Researcher: The target is a DNA-directed DNA polymerase from a Chloroflexota bacterium, possibly just one domain of it.

Target sequence: MAGRQDEVFRLTDHLLPRPDAEAWRVLSGLLEREQPTTIAYRLARHLSLVLDVKARQERGETLSEVQSQLREHAFVVQKAYDAAANVSADRLERGLRTLLAYEWEVKSGQIEAAPGLEAALAKL

Starting binder: NRLRELIDAARDPERAARYVEFLARREARRHGGDEASTARLRRIFSAALEELVELAEEYERRRRR

Backbone model:
Amino acid sequence: MAGRQDEVFRLTDHLLPRPDAEAWRVLSGLLEREQPTTIAYRLARHLSLVLDVKARQERGETLSEVQSQLREHAFVVQKAYDAAANVSADRLERGLRTLLAYEWEVKSGQIEAAPGLEAALAKL
Amino acid sequence: NRLRELIDAARDPERAARYVEFLARREARRHGGDEASTARLRRIFSAALEELVELAEEYERRRRR
């Protein structure tokens, strides 16, 4: 279990259902210790997993079945499985597009990495 | 500059399609997703790339006026 990945789970727990003040506190803490683009990458990976798990839930797969089929650690899959029930597929897809656009804009030099990440997450 | 290079690559349908396919398969493979996961990500990444191209084209139009 990676400590930084736990913080990403805390971020999504406070961001995906409905953004709250804890989401921004967690993000501030992450930004003190991680590059903004690394945070965005980890978040995008988690959102893509939640989306895949949500589709599997909708076709009737149990947590155990999903854990046996995916390469991720069982705890990571469990977090995605729990999150999938509390967020729409449409919101997950918009979030993933926003984070991918963020990565492209930073790499192209169009936005500053840290303020840009804050702005991107505010749009979710 | 780098934004122009990205836009040029994305405007070529074959290059854009190959890039989107690479990204979708890489991301799905990382968590062991199936072909349905890959197809979903392909659609999402294609939409994101189209949005970026549209923004860059608007930027170019403004600079020429």

Modeller: All the complexes are modelled, so their structures and binding outcomes are predictions, not measurements.

Researcher: In the first trial, does E27M/D34E in the binder weaken or strengthen binding?

Modeller: It is predicted to weaken it. In helix 2, E27 hydrogen-bonds to the target's S48, whereas methionine lies against target Y41, A44 and R45 without that bond. In the following loop, E34 keeps the aspartate's salt bridges to target R56 and R59. The lost hydrogen bond may be the cost, but the substitutions aren't separated. The starting binder remains the working design.

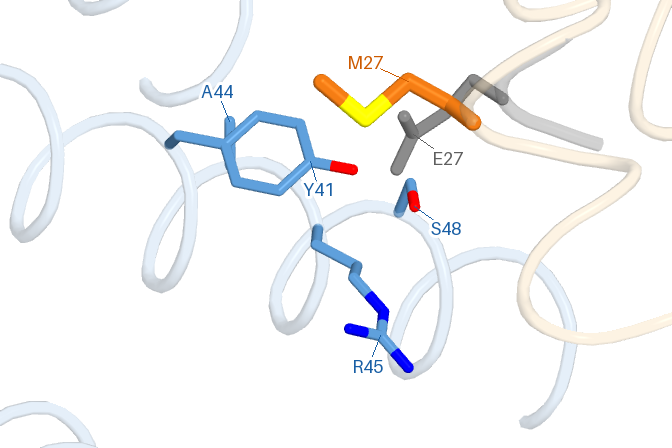
E27M beside target Y41, A44, R45 and S48, with the old side chain gray, the new one orange and target residues blue. These views use one predicted model apiece and draw its polar contacts as dashes; a bond that most other predictions lack is treated as absent in the text.

Researcher: For R29E/L52I, which way does binding move?

Modeller: Sharply upward in the predictions. Binder position 29 keeps its hydrogen bond to target R71, which uses the backbone and so survives the charge reversal. In helix 3, L52 rests on target W104, while I52 reaches both W104 and A101. Binder A48 also settles against target L100. Isoleucine may fit this hydrophobic patch better, though either substitution could drive the gain. Both enter the working design.

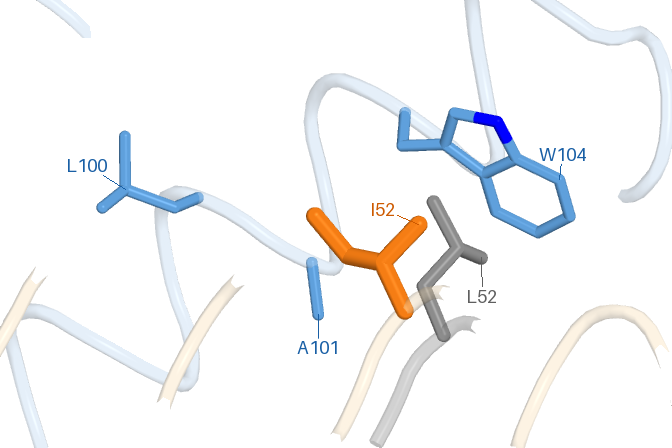
L52I with target L100, A101 and W104.

Researcher: Is L55I/Y59Q favourable or unfavourable?

Modeller: Strongly unfavourable, as modelled. In the binder's helix 3, Y59 lies against target W104, E105 and Q110 and hydrogen-bonds to E105. Glutamine, lacking the broad ring, keeps only Q110. Position 55 shifts from target E105 to W104, and binder I52 loses target A101. Neither substitution is kept.

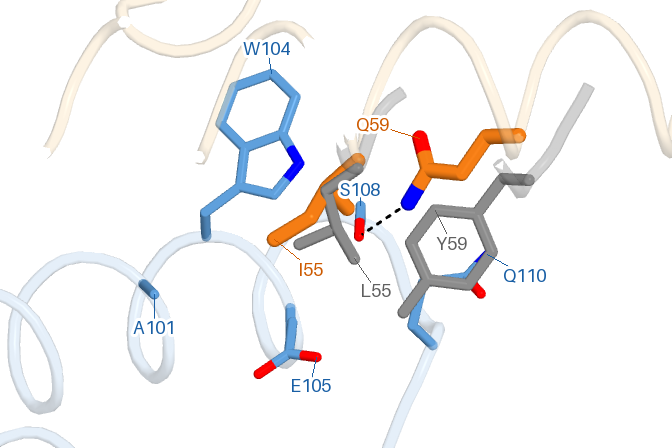
Y59Q and L55I near target A101, W104, E105 and Q110, with the old binder laid onto the new pose.

Researcher: Does L55I alone make a better binder than the working design?

Modeller: No, it is predicted to be a much poorer one. Leucine sits against target E105, but isoleucine only grazes A101, E105 and Q110. Binder Y59 loses its contact with W104 and its hydrogen bond to E105, and binder E51 no longer leans on target R97. Branching next to the backbone seems to unsettle this stretch, enough for a large loss even with the tyrosine present. L55 stays.

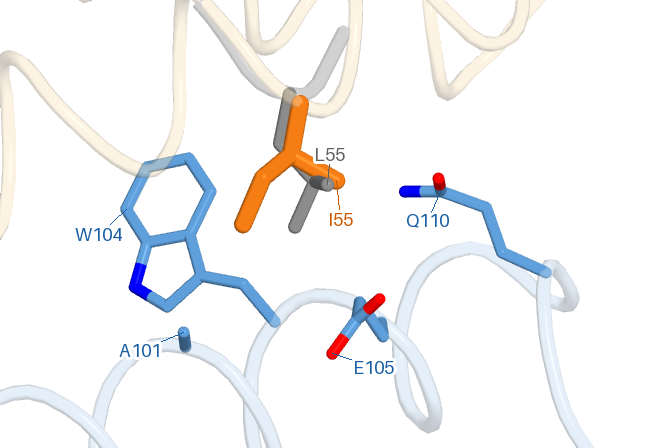
L55I with target A101, W104, E105 and Q110.

Researcher: Is binding worse or better with H31L/A56G?

Modeller: Far worse in the prediction, with no reliable placement of the binder. In the working design, H31 in helix 2 nestles against target L49, D52 and E72, hydrogen-bonds to D52 and shares a backbone hydrogen bond with R71. Binder A56 touches target W104. Leucine lacks histidine's ring and polar atoms, while glycine removes a methyl group and tends to loosen helices. Either could matter, and both are dropped.

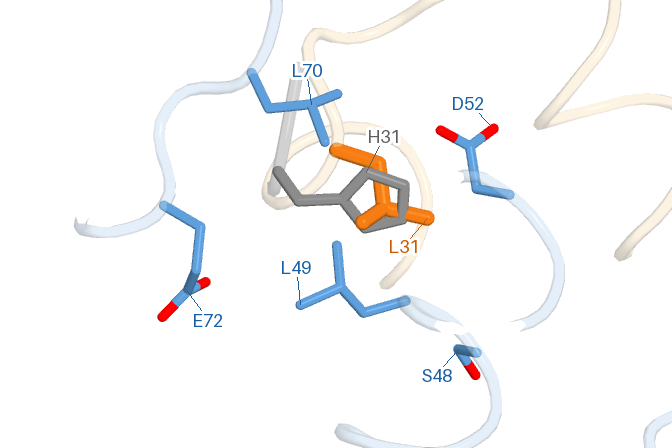
H31L with target S48, L49, D52, L70 and E72.

Researcher: Does L41R/E51P strengthen or weaken binding?

Modeller: It is expected to weaken it greatly, and the binder finds no convincing pose. In helix 3, L41 only brushes target S48 and L96, while E51 forms a salt bridge with target R97. Proline removes that charge and disrupts a helix's backbone hydrogen bonding, and arginine puts a charge at what may be a sheltered position. The blame can't be divided, and the working design stands.

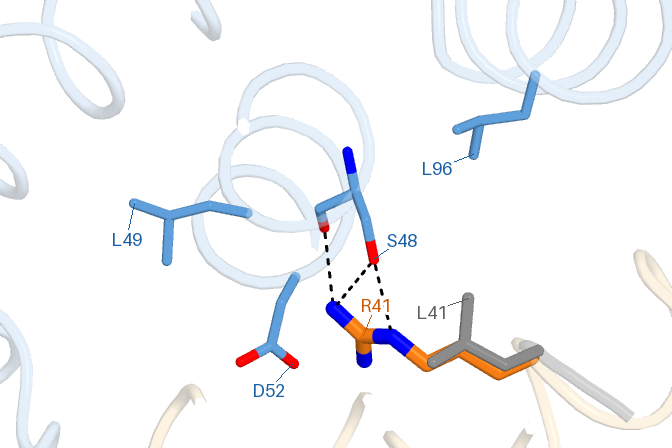
L41R with target S48, L49, D52 and L96.

Researcher: What is the direction of any change with I7V/H31F?

Modeller: There is essentially none in predicted binding. In the binder's helix 1, I7 has no consistent target contact, while valine meets W104. F31 gives up histidine's hydrogen bonds to target D52 and R71, but lies against S48, L49, D52 and L70 and makes a backbone hydrogen bond with R56. Binder R30 gains a salt bridge to target E72 and a hydrogen bond to the R45 backbone. Gains and losses may cancel, and the pair isn't adopted.

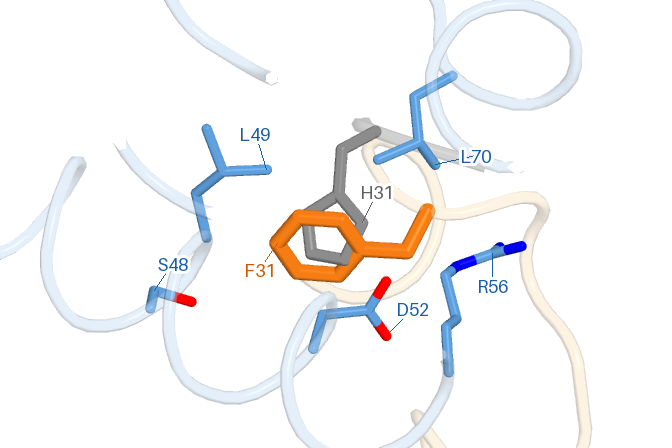
H31F with target S48, L49, D52, R56 and L70, the old binder laid onto the new pose.

Researcher: Is I7E/D34P favourable or unfavourable?

Modeller: The predictions make it very unfavourable, leaving the binder's position uncertain. Proline removes the salt bridge from binder D34 to target R59 and restricts the loop. Glutamate replaces a hydrophobic side chain at binder position 7, which might disturb the binder's own fold. Those are both inferences, and neither substitution is kept.

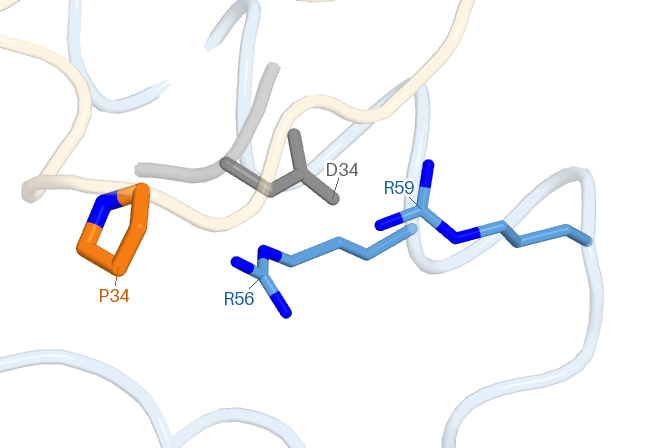
D34P near target R56 and R59, with the variant laid onto the earlier design's pose.

Researcher: Is the A48L version a better binder than the working design?

Modeller: No, it is computed to be far poorer, with no dependable pose. Binder A48, midway along helix 3, tucks against target R97 and L100. Leucine suits helices well, so the likely trouble is bulk where the two proteins leave room for little more than a methyl group. Alanine stays.

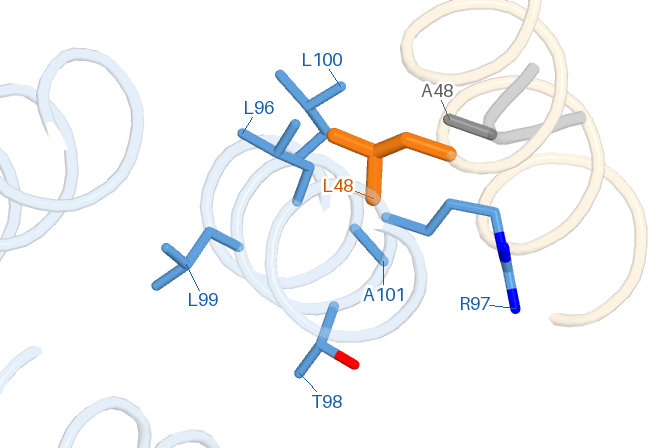
A48L near target L96, R97, L100 and A101, with the variant laid onto the earlier design's pose.

Researcher: Is binding better or worse with D34W/F45I?

Modeller: Much worse, by prediction, and no well-defined complex emerges. Tryptophan cannot replace the salt bridge from binder D34 to target R59. In helix 3, F45 rests on target L100, and the shorter isoleucine may not fill its space. A charge pair and a hydrophobic contact change together, so neither is singled out. The working design is unchanged.

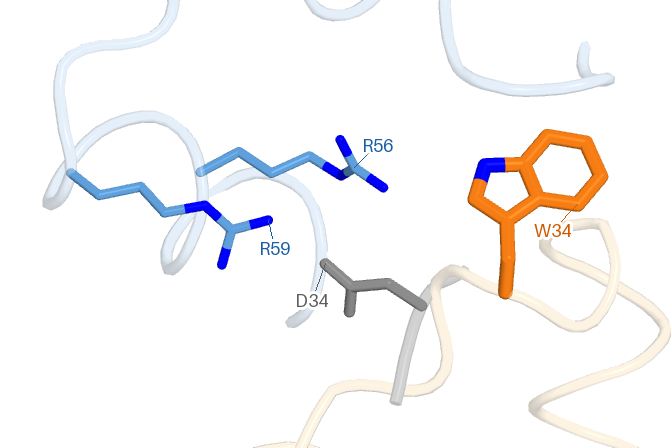
D34W near target R56 and R59, with the variant laid onto the earlier design's pose.

Researcher: Does A48L/I52V weaken or strengthen binding?

Modeller: It weakens predicted binding severely, again without a trustworthy pose. Valine trims the binder side chain that meets target A101 and W104, but that doesn't compensate for leucine one turn away, facing R97 and L100. Since A48L does comparable harm alone, this says little about valine itself. Both are set aside.

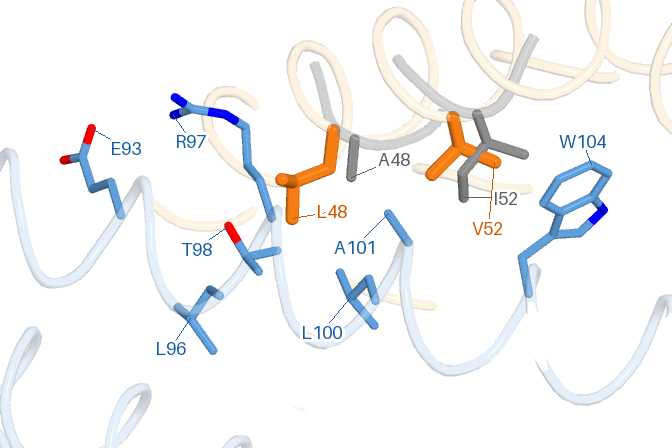
A48L and I52V near target R97, L100, A101 and W104, with the variant laid onto the earlier design's pose.

Researcher: For L3P/E51D, which way does binding go?

Modeller: Upward, according to the predictions. Binder L3 lies against target W104, whereas P3 only skims Q110. Proline is usually easier to accommodate at the start of a helix, as here. D51 keeps the salt bridge to target R97 with a shorter side chain, and binder A47 now meets R97 too. Helix 3 may sit closer there, but the contacts don't establish which substitution helps. Both join the working design.

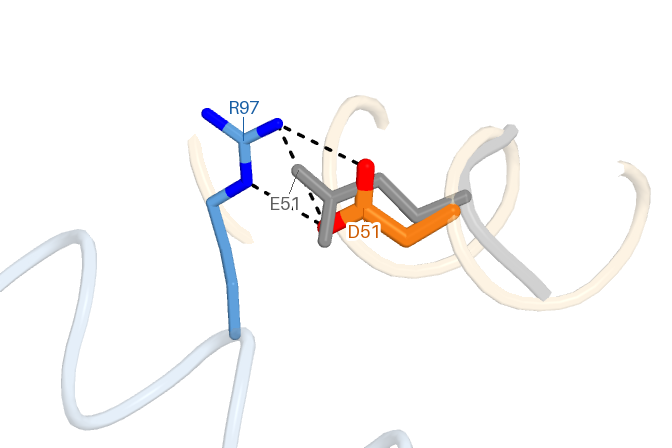
E51D with target R97.

Researcher: Is R30P favourable or unfavourable?

Modeller: Neither; it looks neutral in the modelling. Near the end of the binder's helix 2, R30 hydrogen-bonds to target Y41 and lies against R45, bringing two positive charges together. Proline gives up those contacts and makes a backbone hydrogen bond with target R71. Binder P3 also gains contacts with target W104, K107 and S108. Relief from repulsion may offset what is lost. R30 stays.

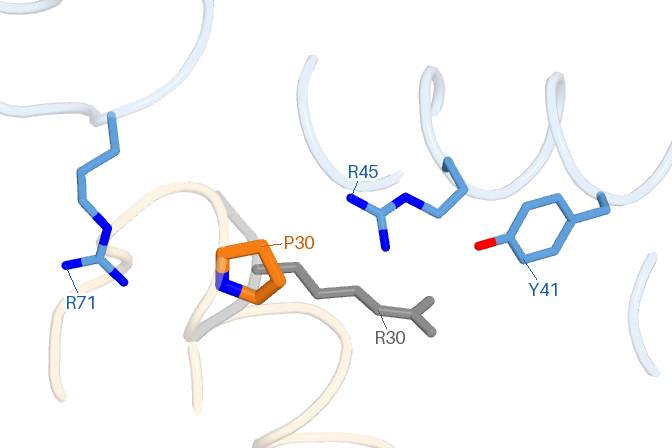
R30P with target Y41, R45 and R71.

Researcher: Does I7L give a better binder than the working design?

Modeller: Yes, it is predicted to be better. Binder I7 has no lasting target contact, and L7 only grazes W104. Nearby, binder P3 gains a backbone hydrogen bond with W104 and rests against target K107 and S108. Leucine may help seat helix 1, though those P3 contacts also appear with R30P without a net gain, so they don't fully explain the result. I7L is carried forward.

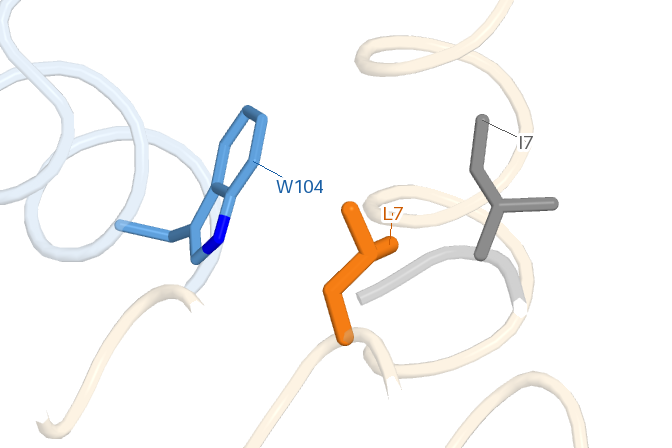
I7L near target W104, with the old binder laid onto the new pose.

Researcher: Is binding worse or better with A56G/Y59W?

Modeller: Worse, as modelled. Binder A56 sits against target W104, which glycine hardly reaches. W59 keeps only target Q110, losing tyrosine's contacts with W104 and E105 and its hydrogen bond to E105. Both substitutions loosen the hold around W104, which plausibly explains the decline. Neither is kept.

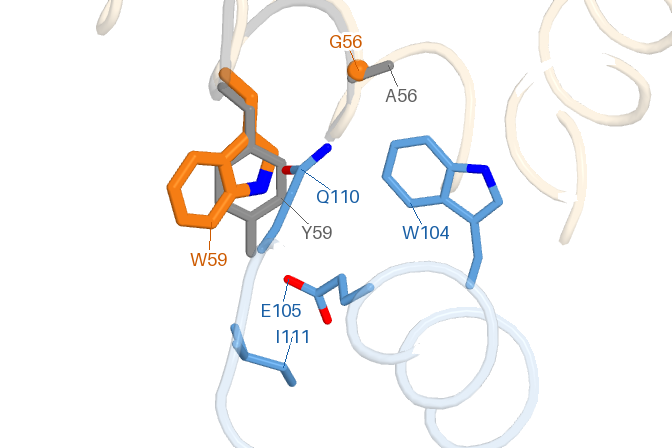
Y59W and A56G with target W104, E105, Q110 and I111.

Researcher: Does L55S strengthen or weaken binding?

Modeller: It is predicted to weaken it greatly. Serine trades leucine's packing against target E105 for hydrogen bonds to E105 and Q110. Meanwhile, target W104 loses its contact with binder A56 and its backbone hydrogen bond with binder P3. As with L55I, neighbouring contacts suffer, suggesting that leucine's size and shape support this whole patch. L55 stays.

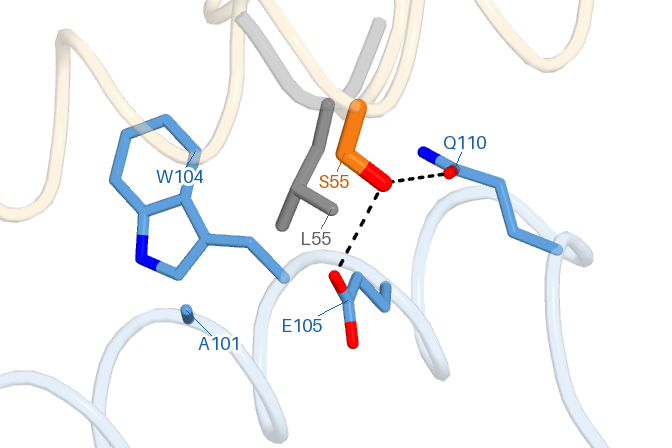
L55S with target A101, W104, E105 and Q110.

Researcher: Which design is best overall?

Modeller: The one carrying L3P/I7L/R29E/E51D/L52I. It is predicted to bind far better than the start, with a confidently modelled interface.

Final binder: NRPRELLDAARDPERAARYVEFLARREAERHGGDEASTARLRRIFSAALEDIVELAEEYERRRRR

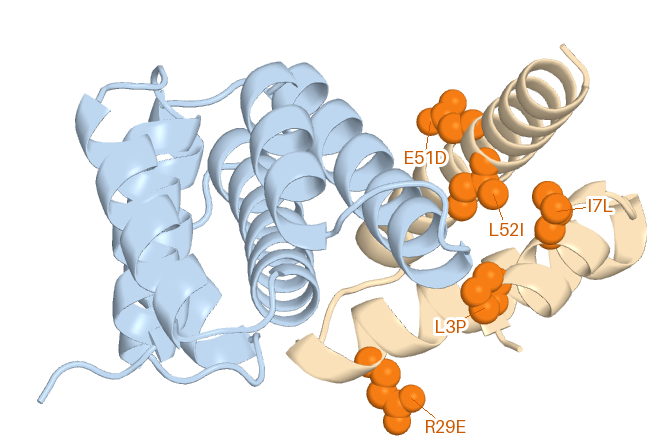
The final complex, with the target pale blue, the binder pale orange and side chains that differ from the start as orange spheres.

Researcher: What does this target want from a binder?

Modeller: The predictions favour a close, mostly hydrophobic fit along target L96, L100, A101 and W104. The binder's helix 3 supplies it through I44, F45, A48, I52 and A56, with L55 and Y59 against target E105. The clearest requirements, from single substitutions, are a small residue at 48 and leucine at 55. Helix 1 adds P3 and L6 against W104 and its neighbours, and does better with leucine than isoleucine at 7.

Around that patch, the favoured design pairs charges: binder E27 with target R45, D34 with R56 and R59, R43 with E93, and D51 with R97. Binder position 31 accommodates histidine or, alongside I7V, phenylalanine, and position 30 tolerates proline.

The predictions argue against bulk at 48 and against isoleucine or serine at 55. Less certainly, since these changes come in pairs, they discourage removing the acids at 27, 34 or 51, replacing Y59, or putting glycine at 56.